The target is peptidyl-tRNA hydrolase: MGLKQVLLLRDDVGMSCGKMISQGSHACLKAYRKLEDGKAEEWLNTGGKKIALAVSEEELIKRFQRAKDQGLTAAMVKDAGMTEIEPGTKTAAAIGPDKESEVDKVTGDLKLMK

The starting design is a 64-residue minibinder: GSDFDFDFDFLFLKGGTPAEQDFQLDYARLYQAVKKSGDKEALAAFEADAKAFAELLERRRRRR

The predicted pose of the binder on its target:
């Protein structure tokens, strides 16, 4: 069983496609920085598997907290955008990289449908 | 280009294991998508992160 990272991307805040990708990539990097060197190397050497899922704010927060409660690597991205939204709007999160079976316990039921 | 310019093709294809190169190629695909979106703030942020990622990969490689 390999390592997997899941990127949760808010699709309910009016972000452009480019912004969604950029915020997800930022989440990926934030989580990657937290990895011990051995796990980082293992993930990349096995293909750096990443899965992106669109989520509501509620699901983003719930899944992020569940990942932390399970001891998984997790990172949250907050965006200060140019729009009149509150500073710190949560836009994306990364869960993992961790063992695929453990990541699936947190995100597996998201199955593209909200 | 110069050292660590944001030439994504150049940056993503330098060195590393085959798996690291595959991971870097994913970033090149995402870069093109962000660029095509026309969102310049998103592009600048993506470029900064790509540079930070490349630097981190290099530091970890040197520790071997």

The site is mostly helical. Target Ile21, Leu29, Tyr32, Trp43 and Leu44 offer nonpolar surface, Ser22, Ser25 and His26 form a polar stretch, and Lys19, Arg33 and Asp37 supply charges. The binder meets them mainly with its second and third helices. All structures and outcomes are computed rather than measured, with each replacement judged from a predicted interface.

## Round 1

Entry for binder replacements Phe46→Met and Ala52→Glu: a predicted improvement on the starting design. In helix 3, flexible Met46 lies against target Ile21 and Ser22, whereas phenylalanine met Ser22 and Ser25. Ala52 only grazed target Leu29 and Arg33, while glutamate forms a salt bridge with that arginine. Either change could be responsible, and both enter the working design.

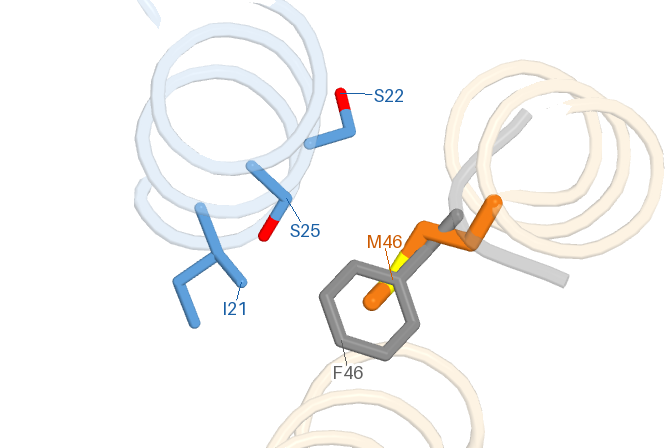
Phe46→Met beside target Ile21, Ser22 and Ser25, with the old side chain gray, the new one orange and target residues blue. In every panel, a dashed line is a polar contact in that particular model; the text follows the consensus of the predictions, so the two can differ.

## Round 2

The short version for Ala19→Asp with Arg60→Tyr: much worse predicted binding. Ala19, in helix 2, rests against target Asn45. Arg60, in helix 3, pairs with target Asp37 and hydrogen-bonds to the backbone of Tyr32 and Leu35. Tyrosine lacks that positive charge, a possible cause, but the variant cannot be placed reliably and both replacements are dropped.

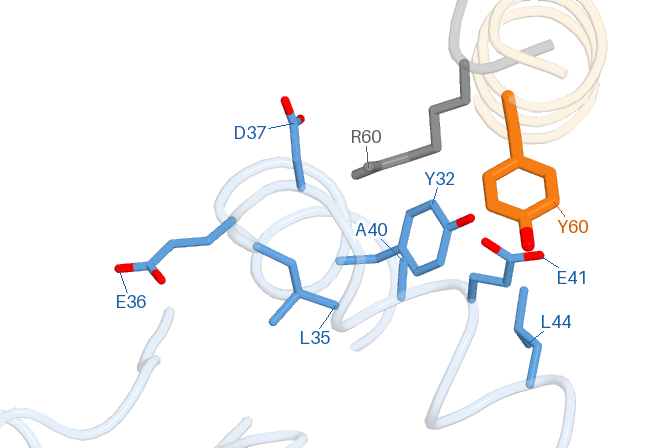
Arg60→Tyr near target Tyr32, Leu35 and Asp37.

## Round 3

The Val34→Tyr replacement severely compromises predicted affinity and is discarded. Valine, in helix 2, fits against target Gly18 and Ile21. The tyrosine variant has no dependable placement, perhaps because its ring is too large for so close an approach.

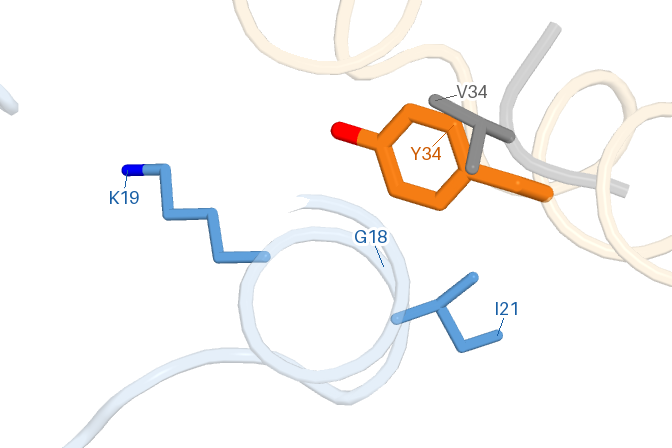
Val34→Tyr beside target Gly18, Lys19 and Ile21.

## Round 4

Entry for Glu41→Tyr: essentially no predicted change from the working design. This helix 3 position trades a salt bridge with target Lys19 for packing against target Met82, and a few contacts shift elsewhere. The gains and losses may cancel. The binder keeps Glu41.

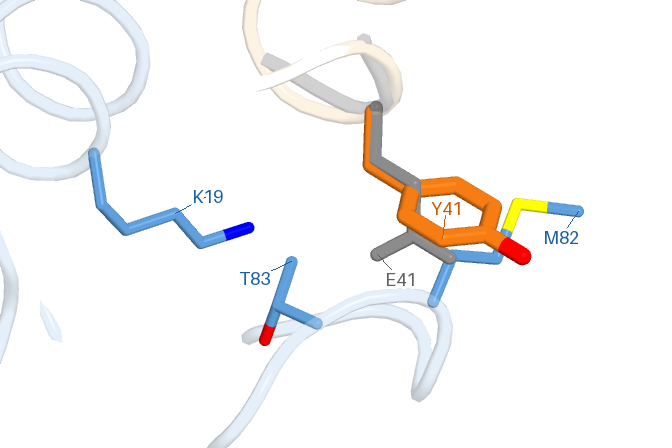
Glu41→Tyr with target Lys19, Met82 and Thr83.

## Round 5

The short version for Ala42→His with Asp49→Tyr: binding is expected to be far worse. In helix 3, Ala42 sits against target Lys19, while Asp49 hydrogen-bonds to target His26 and touches Leu29. Larger rings may crowd these spots, though no trustworthy arrangement emerges to show it. Neither is kept.

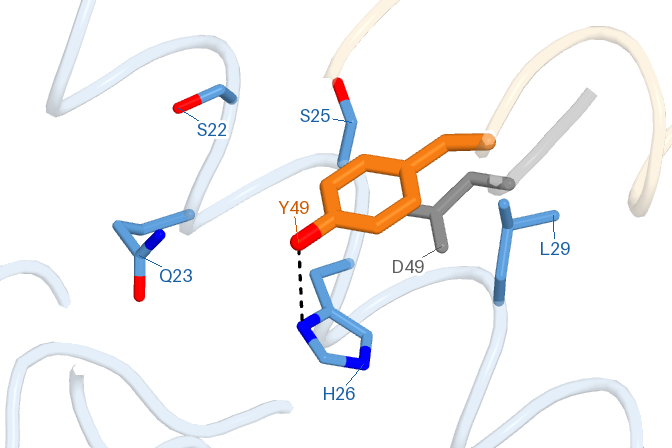
Asp49→Tyr near target Ser22, His26 and Leu29.

## Round 6

The Arg60→Asn replacement compromises predicted affinity, so arginine stays. The variant's position on the target is uncertain. Short, neutral asparagine probably cannot reproduce arginine's salt bridge to target Asp37 together with its hydrogen bonds to the target backbone.

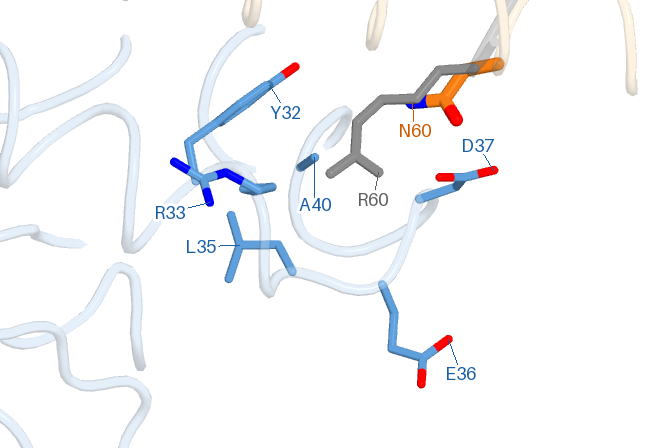
Arg60→Asn, laid onto the earlier design's pose, near target Tyr32, Leu35 and Asp37.

## Round 7

Entry for Ala45→Leu: a computed improvement on the working design. Alanine makes no lasting contact from this helix 3 position, but leucine reaches target Ser22 and His26. It plausibly fills spare room, since even polar residues offer surfaces for packing. Binder Glu52 also settles against target Arg33, while binder Ala42 loses target Lys19. Leu45 carries forward.

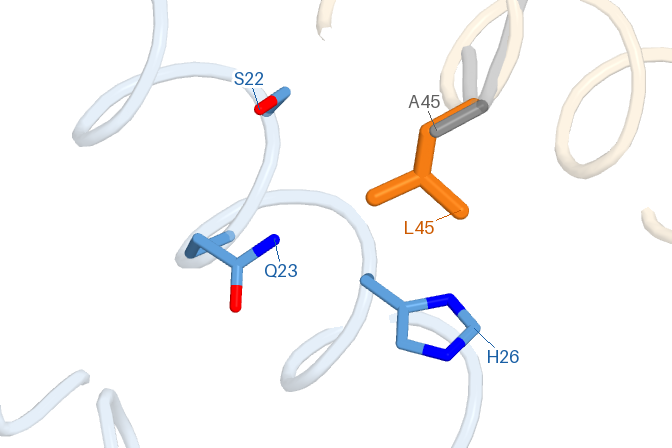
Ala45→Leu beside target Ser22, Gln23 and His26.

## Round 8

The short version for Phe53→Leu, Leu56→Met and Arg60→Phe: far weaker modelled binding. Along helix 3, Phe53 covers target Leu29 and Tyr32, and Leu56 meets target Tyr32 and Arg33. The variant yields no reliable complex. Losing Arg60's polar bonds is a likely contributor, given round 6, but the effects cannot be separated. All are dropped.

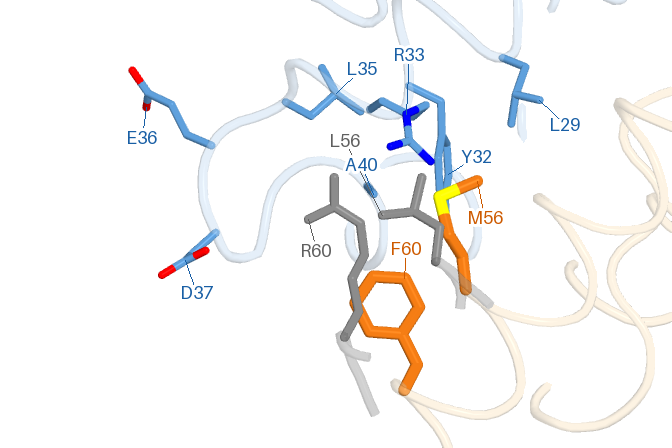
Arg60→Phe and Leu56→Met near target Tyr32, Arg33 and Asp37.

## Round 9

Together, Glu20→Leu, Tyr27→Phe and Asp39→Glu compromise predicted affinity and are set aside. In helix 2, marginal contacts become firmer: Leu20 meets target Leu44, and Phe27 meets target Ser25 and adds Leu29. In the loop, Glu39 hydrogen-bonds to target Ser16 and the Gly18 backbone but loses aspartate's salt bridge to Lys19. That loss, or the removal of Glu20, may outweigh the added packing.

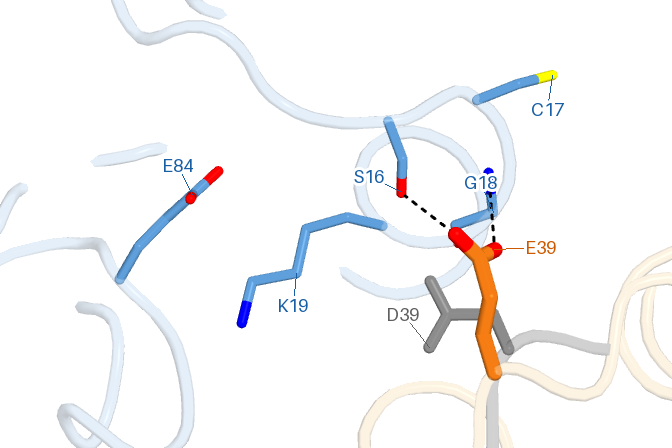
Asp39→Glu with target Ser16, Gly18 and Lys19.

## Round 10

Entry for Glu20→Gln: a large predicted regression from the working design. Glutamine lies against target Leu44, which glutamate only brushes, and binder Glu52 loses its packing with target Arg33. These modest changes do not explain the size of the drop. Glu20 stays.

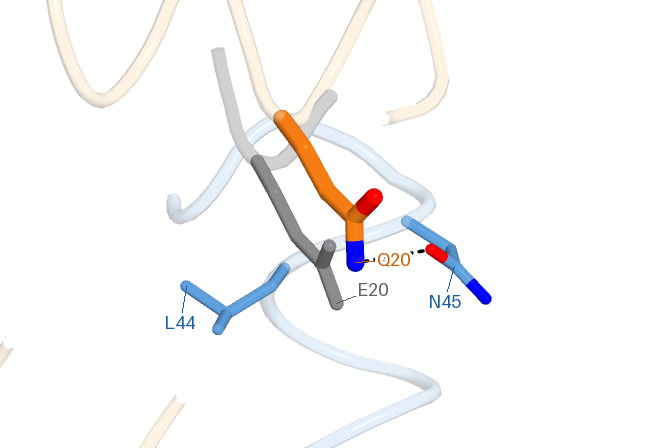
Glu20→Gln near target Leu44 and Asn45, with the old binder laid onto the new pose.

## Round 11

The short version for Arg63→Tyr: worse predicted binding. Arginine, at the end of helix 3, pairs with target Asp37, whereas tyrosine finds no stable partner. Binder Arg60 gains a hydrogen bond to target Tyr32, apparently too little to offset the lost charge pair. Arg63 is retained.

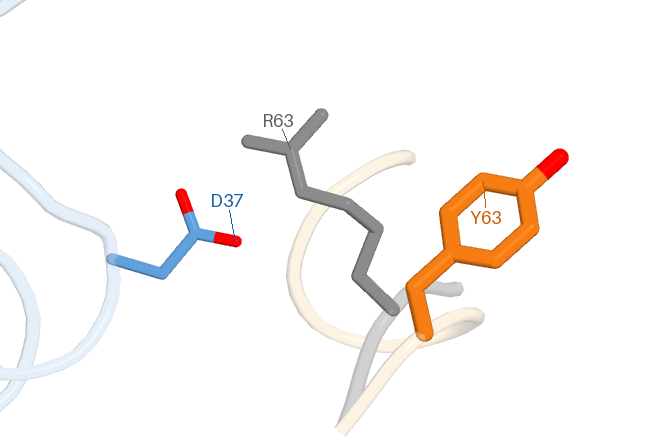
Arg63→Tyr beside target Asp37.

## Round 12

The Asp39→Gly and Glu41→Lys replacements weaken modelled affinity and are not kept. Both binder acids form salt bridges with target Lys19. Gly39 makes no lasting contact, and Lys41 turns to target Met82 and the Gly81 backbone. Leaving Lys19 without these partners plausibly accounts for the decline.

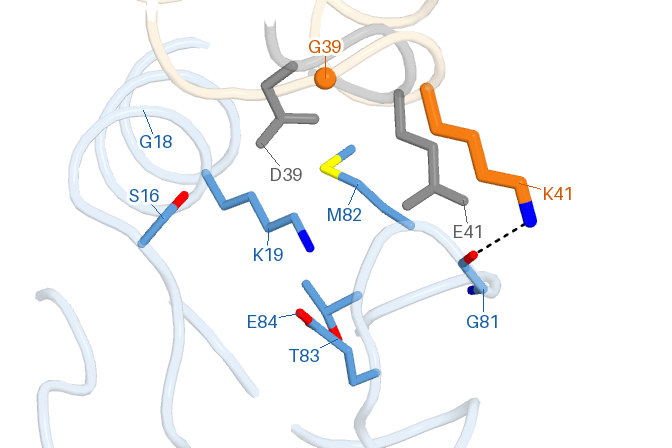
Glu41→Lys and Asp39→Gly near target Lys19, Gly81 and Met82.

## Round 13

Entry for Leu30→Asn with Leu56→Ile: a predicted improvement on the working design. Position 30, in helix 2, still touches target Ile21, and position 56 still meets target Tyr32 and Arg33. The unchanged partners leave the gain unexplained. Both replacements carry forward.

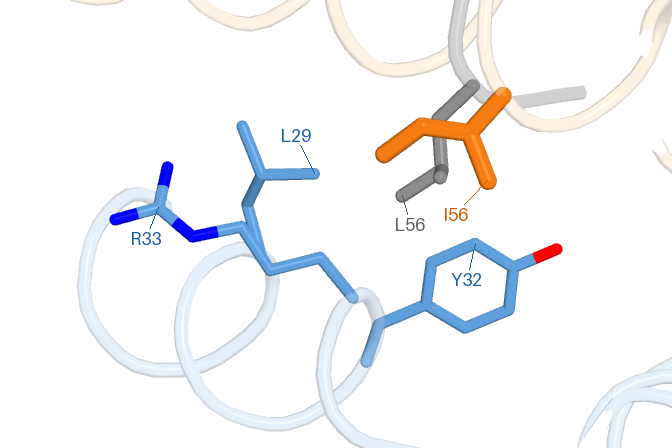
Leu56→Ile with target Leu29, Tyr32 and Arg33.

## Round 14

The short version for Asp22→Arg: better expected binding, and it is adopted. Neither side chain holds a consistent target contact from helix 2 in this comparison. The charge reversal might act at longer range or within the binder, but the contacts offer no explanation.

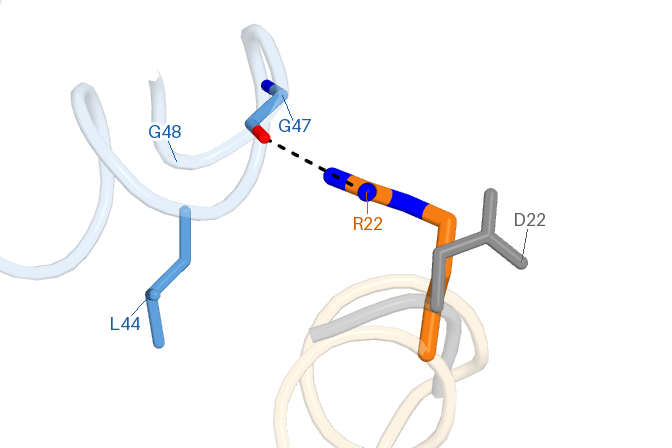
Asp22→Arg near target Leu44, Gly47 and Gly48.

## Round 15

Together, Ala19→Gly, Tyr27→Phe and Phe53→Leu boost predicted affinity, and all are kept. Gly19 exchanges packing against target Leu44 and Asn45 for a hydrogen bond from its own backbone to Asn45. Position 27 still only skims target Ser25. Leu53 keeps target Leu29 but gives up Cys28 and Tyr32, which binder Phe23 now reaches. This repacking may help, though no replacement is tested alone.

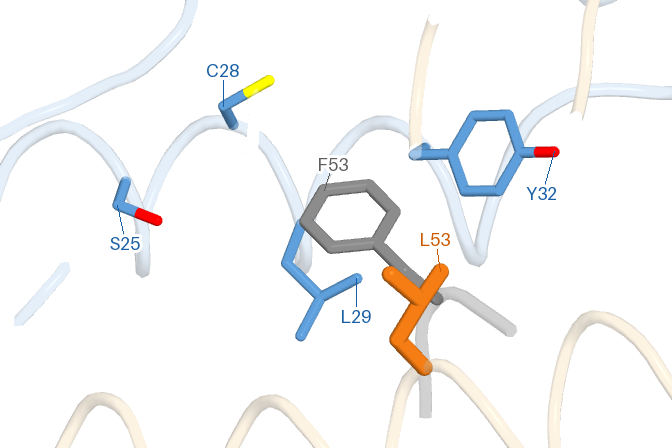
Phe53→Leu beside target Cys28, Leu29 and Tyr32.

## Round 16

Entry for Gly19→Ile with Ala42→Leu: a steep computed regression from the working design. Ile19 meets target Leu44 but lacks the bond to Asn45. Leu42 adds target Ser22 to alanine's contacts with Gly18 and Lys19. The binder shifts, and its Asp39 loses target Ser16 and Lys19, suggesting that added bulk displaces it. Both are rejected.

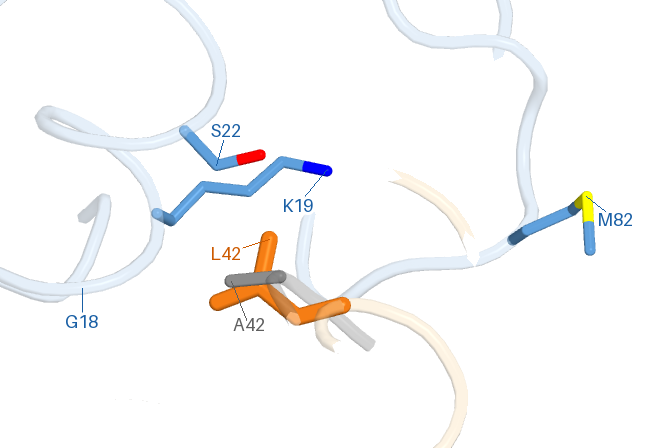
Ala42→Leu with target Gly18, Lys19 and Ser22.

## Round 17

The short version for Leu11→Ser, Ala33→Leu and Arg61→Ala: predicted binding is about the same. Positions 11, in helix 1, and 61, in helix 3, make no sustained target contact before or after. Leu33, in helix 2, engages target Ile21 more fully than alanine, without evident net benefit. The working design stands.

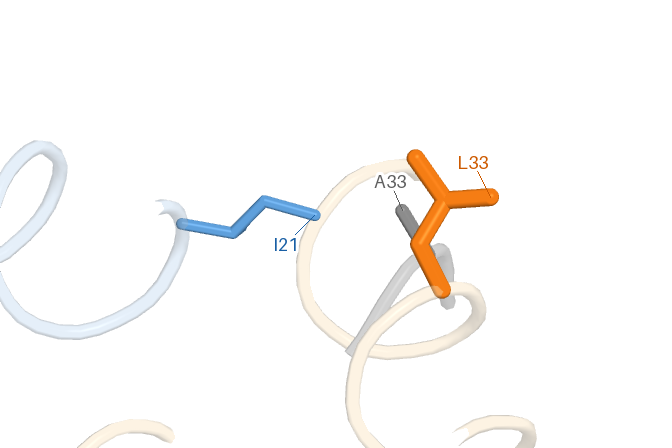
Ala33→Leu beside target Ile21.

## The resulting design

The best design overall dates from round 15 and is predicted to bind far better than the start. It carries Ala19→Gly, Asp22→Arg, Tyr27→Phe, Leu30→Asn, Ala45→Leu, Phe46→Met, Ala52→Glu, Phe53→Leu and Leu56→Ile.

Its sequence is: GSDFDFDFDFLFLKGGTPGEQRFQLDFARNYQAVKKSGDKEALALMEADAKELAEILERRRRRR

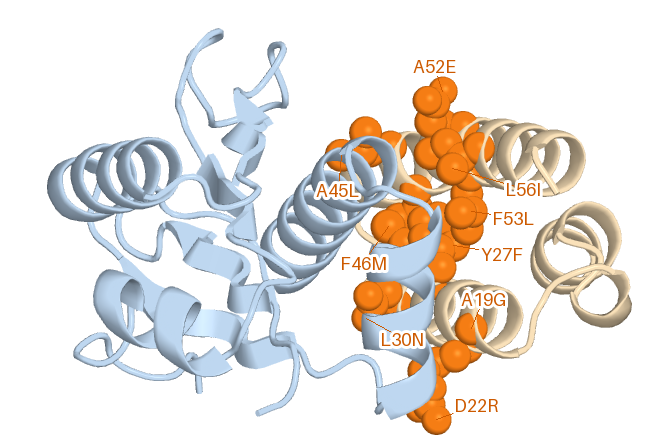
The whole final complex, with the target pale blue, the binder pale orange and side chains that differ from the start as orange spheres.

The predictions favor a largely nonpolar center. Binder Phe23 spans target Cys28, Leu29, Tyr32, Trp43 and Leu44. Binder Leu45 and Met46 cover the stretch around target Ser22, and binder Leu53, Ile56 and Leu57 line the patch around target Leu29 and Tyr32.

Around that center, they favor complementary polar groups: Arg60 and Arg63 for target Asp37, acids at 39 and 41 for target Lys19, Glu52 for target Arg33, and Asp49 for target His26. Position 41 also tolerates tyrosine. Glu20 and Arg22 are preferred for less clear reasons, although the final model places Arg22 against target Leu44 and Gly47.

The predictions argue against replacing the arginines that face target Asp37, removing both acids near target Lys19, or putting a large ring at binder position 34. They also lean toward small residues at binder positions 19 and 42, where larger ones are tried only in combination and each time accompany a large predicted loss.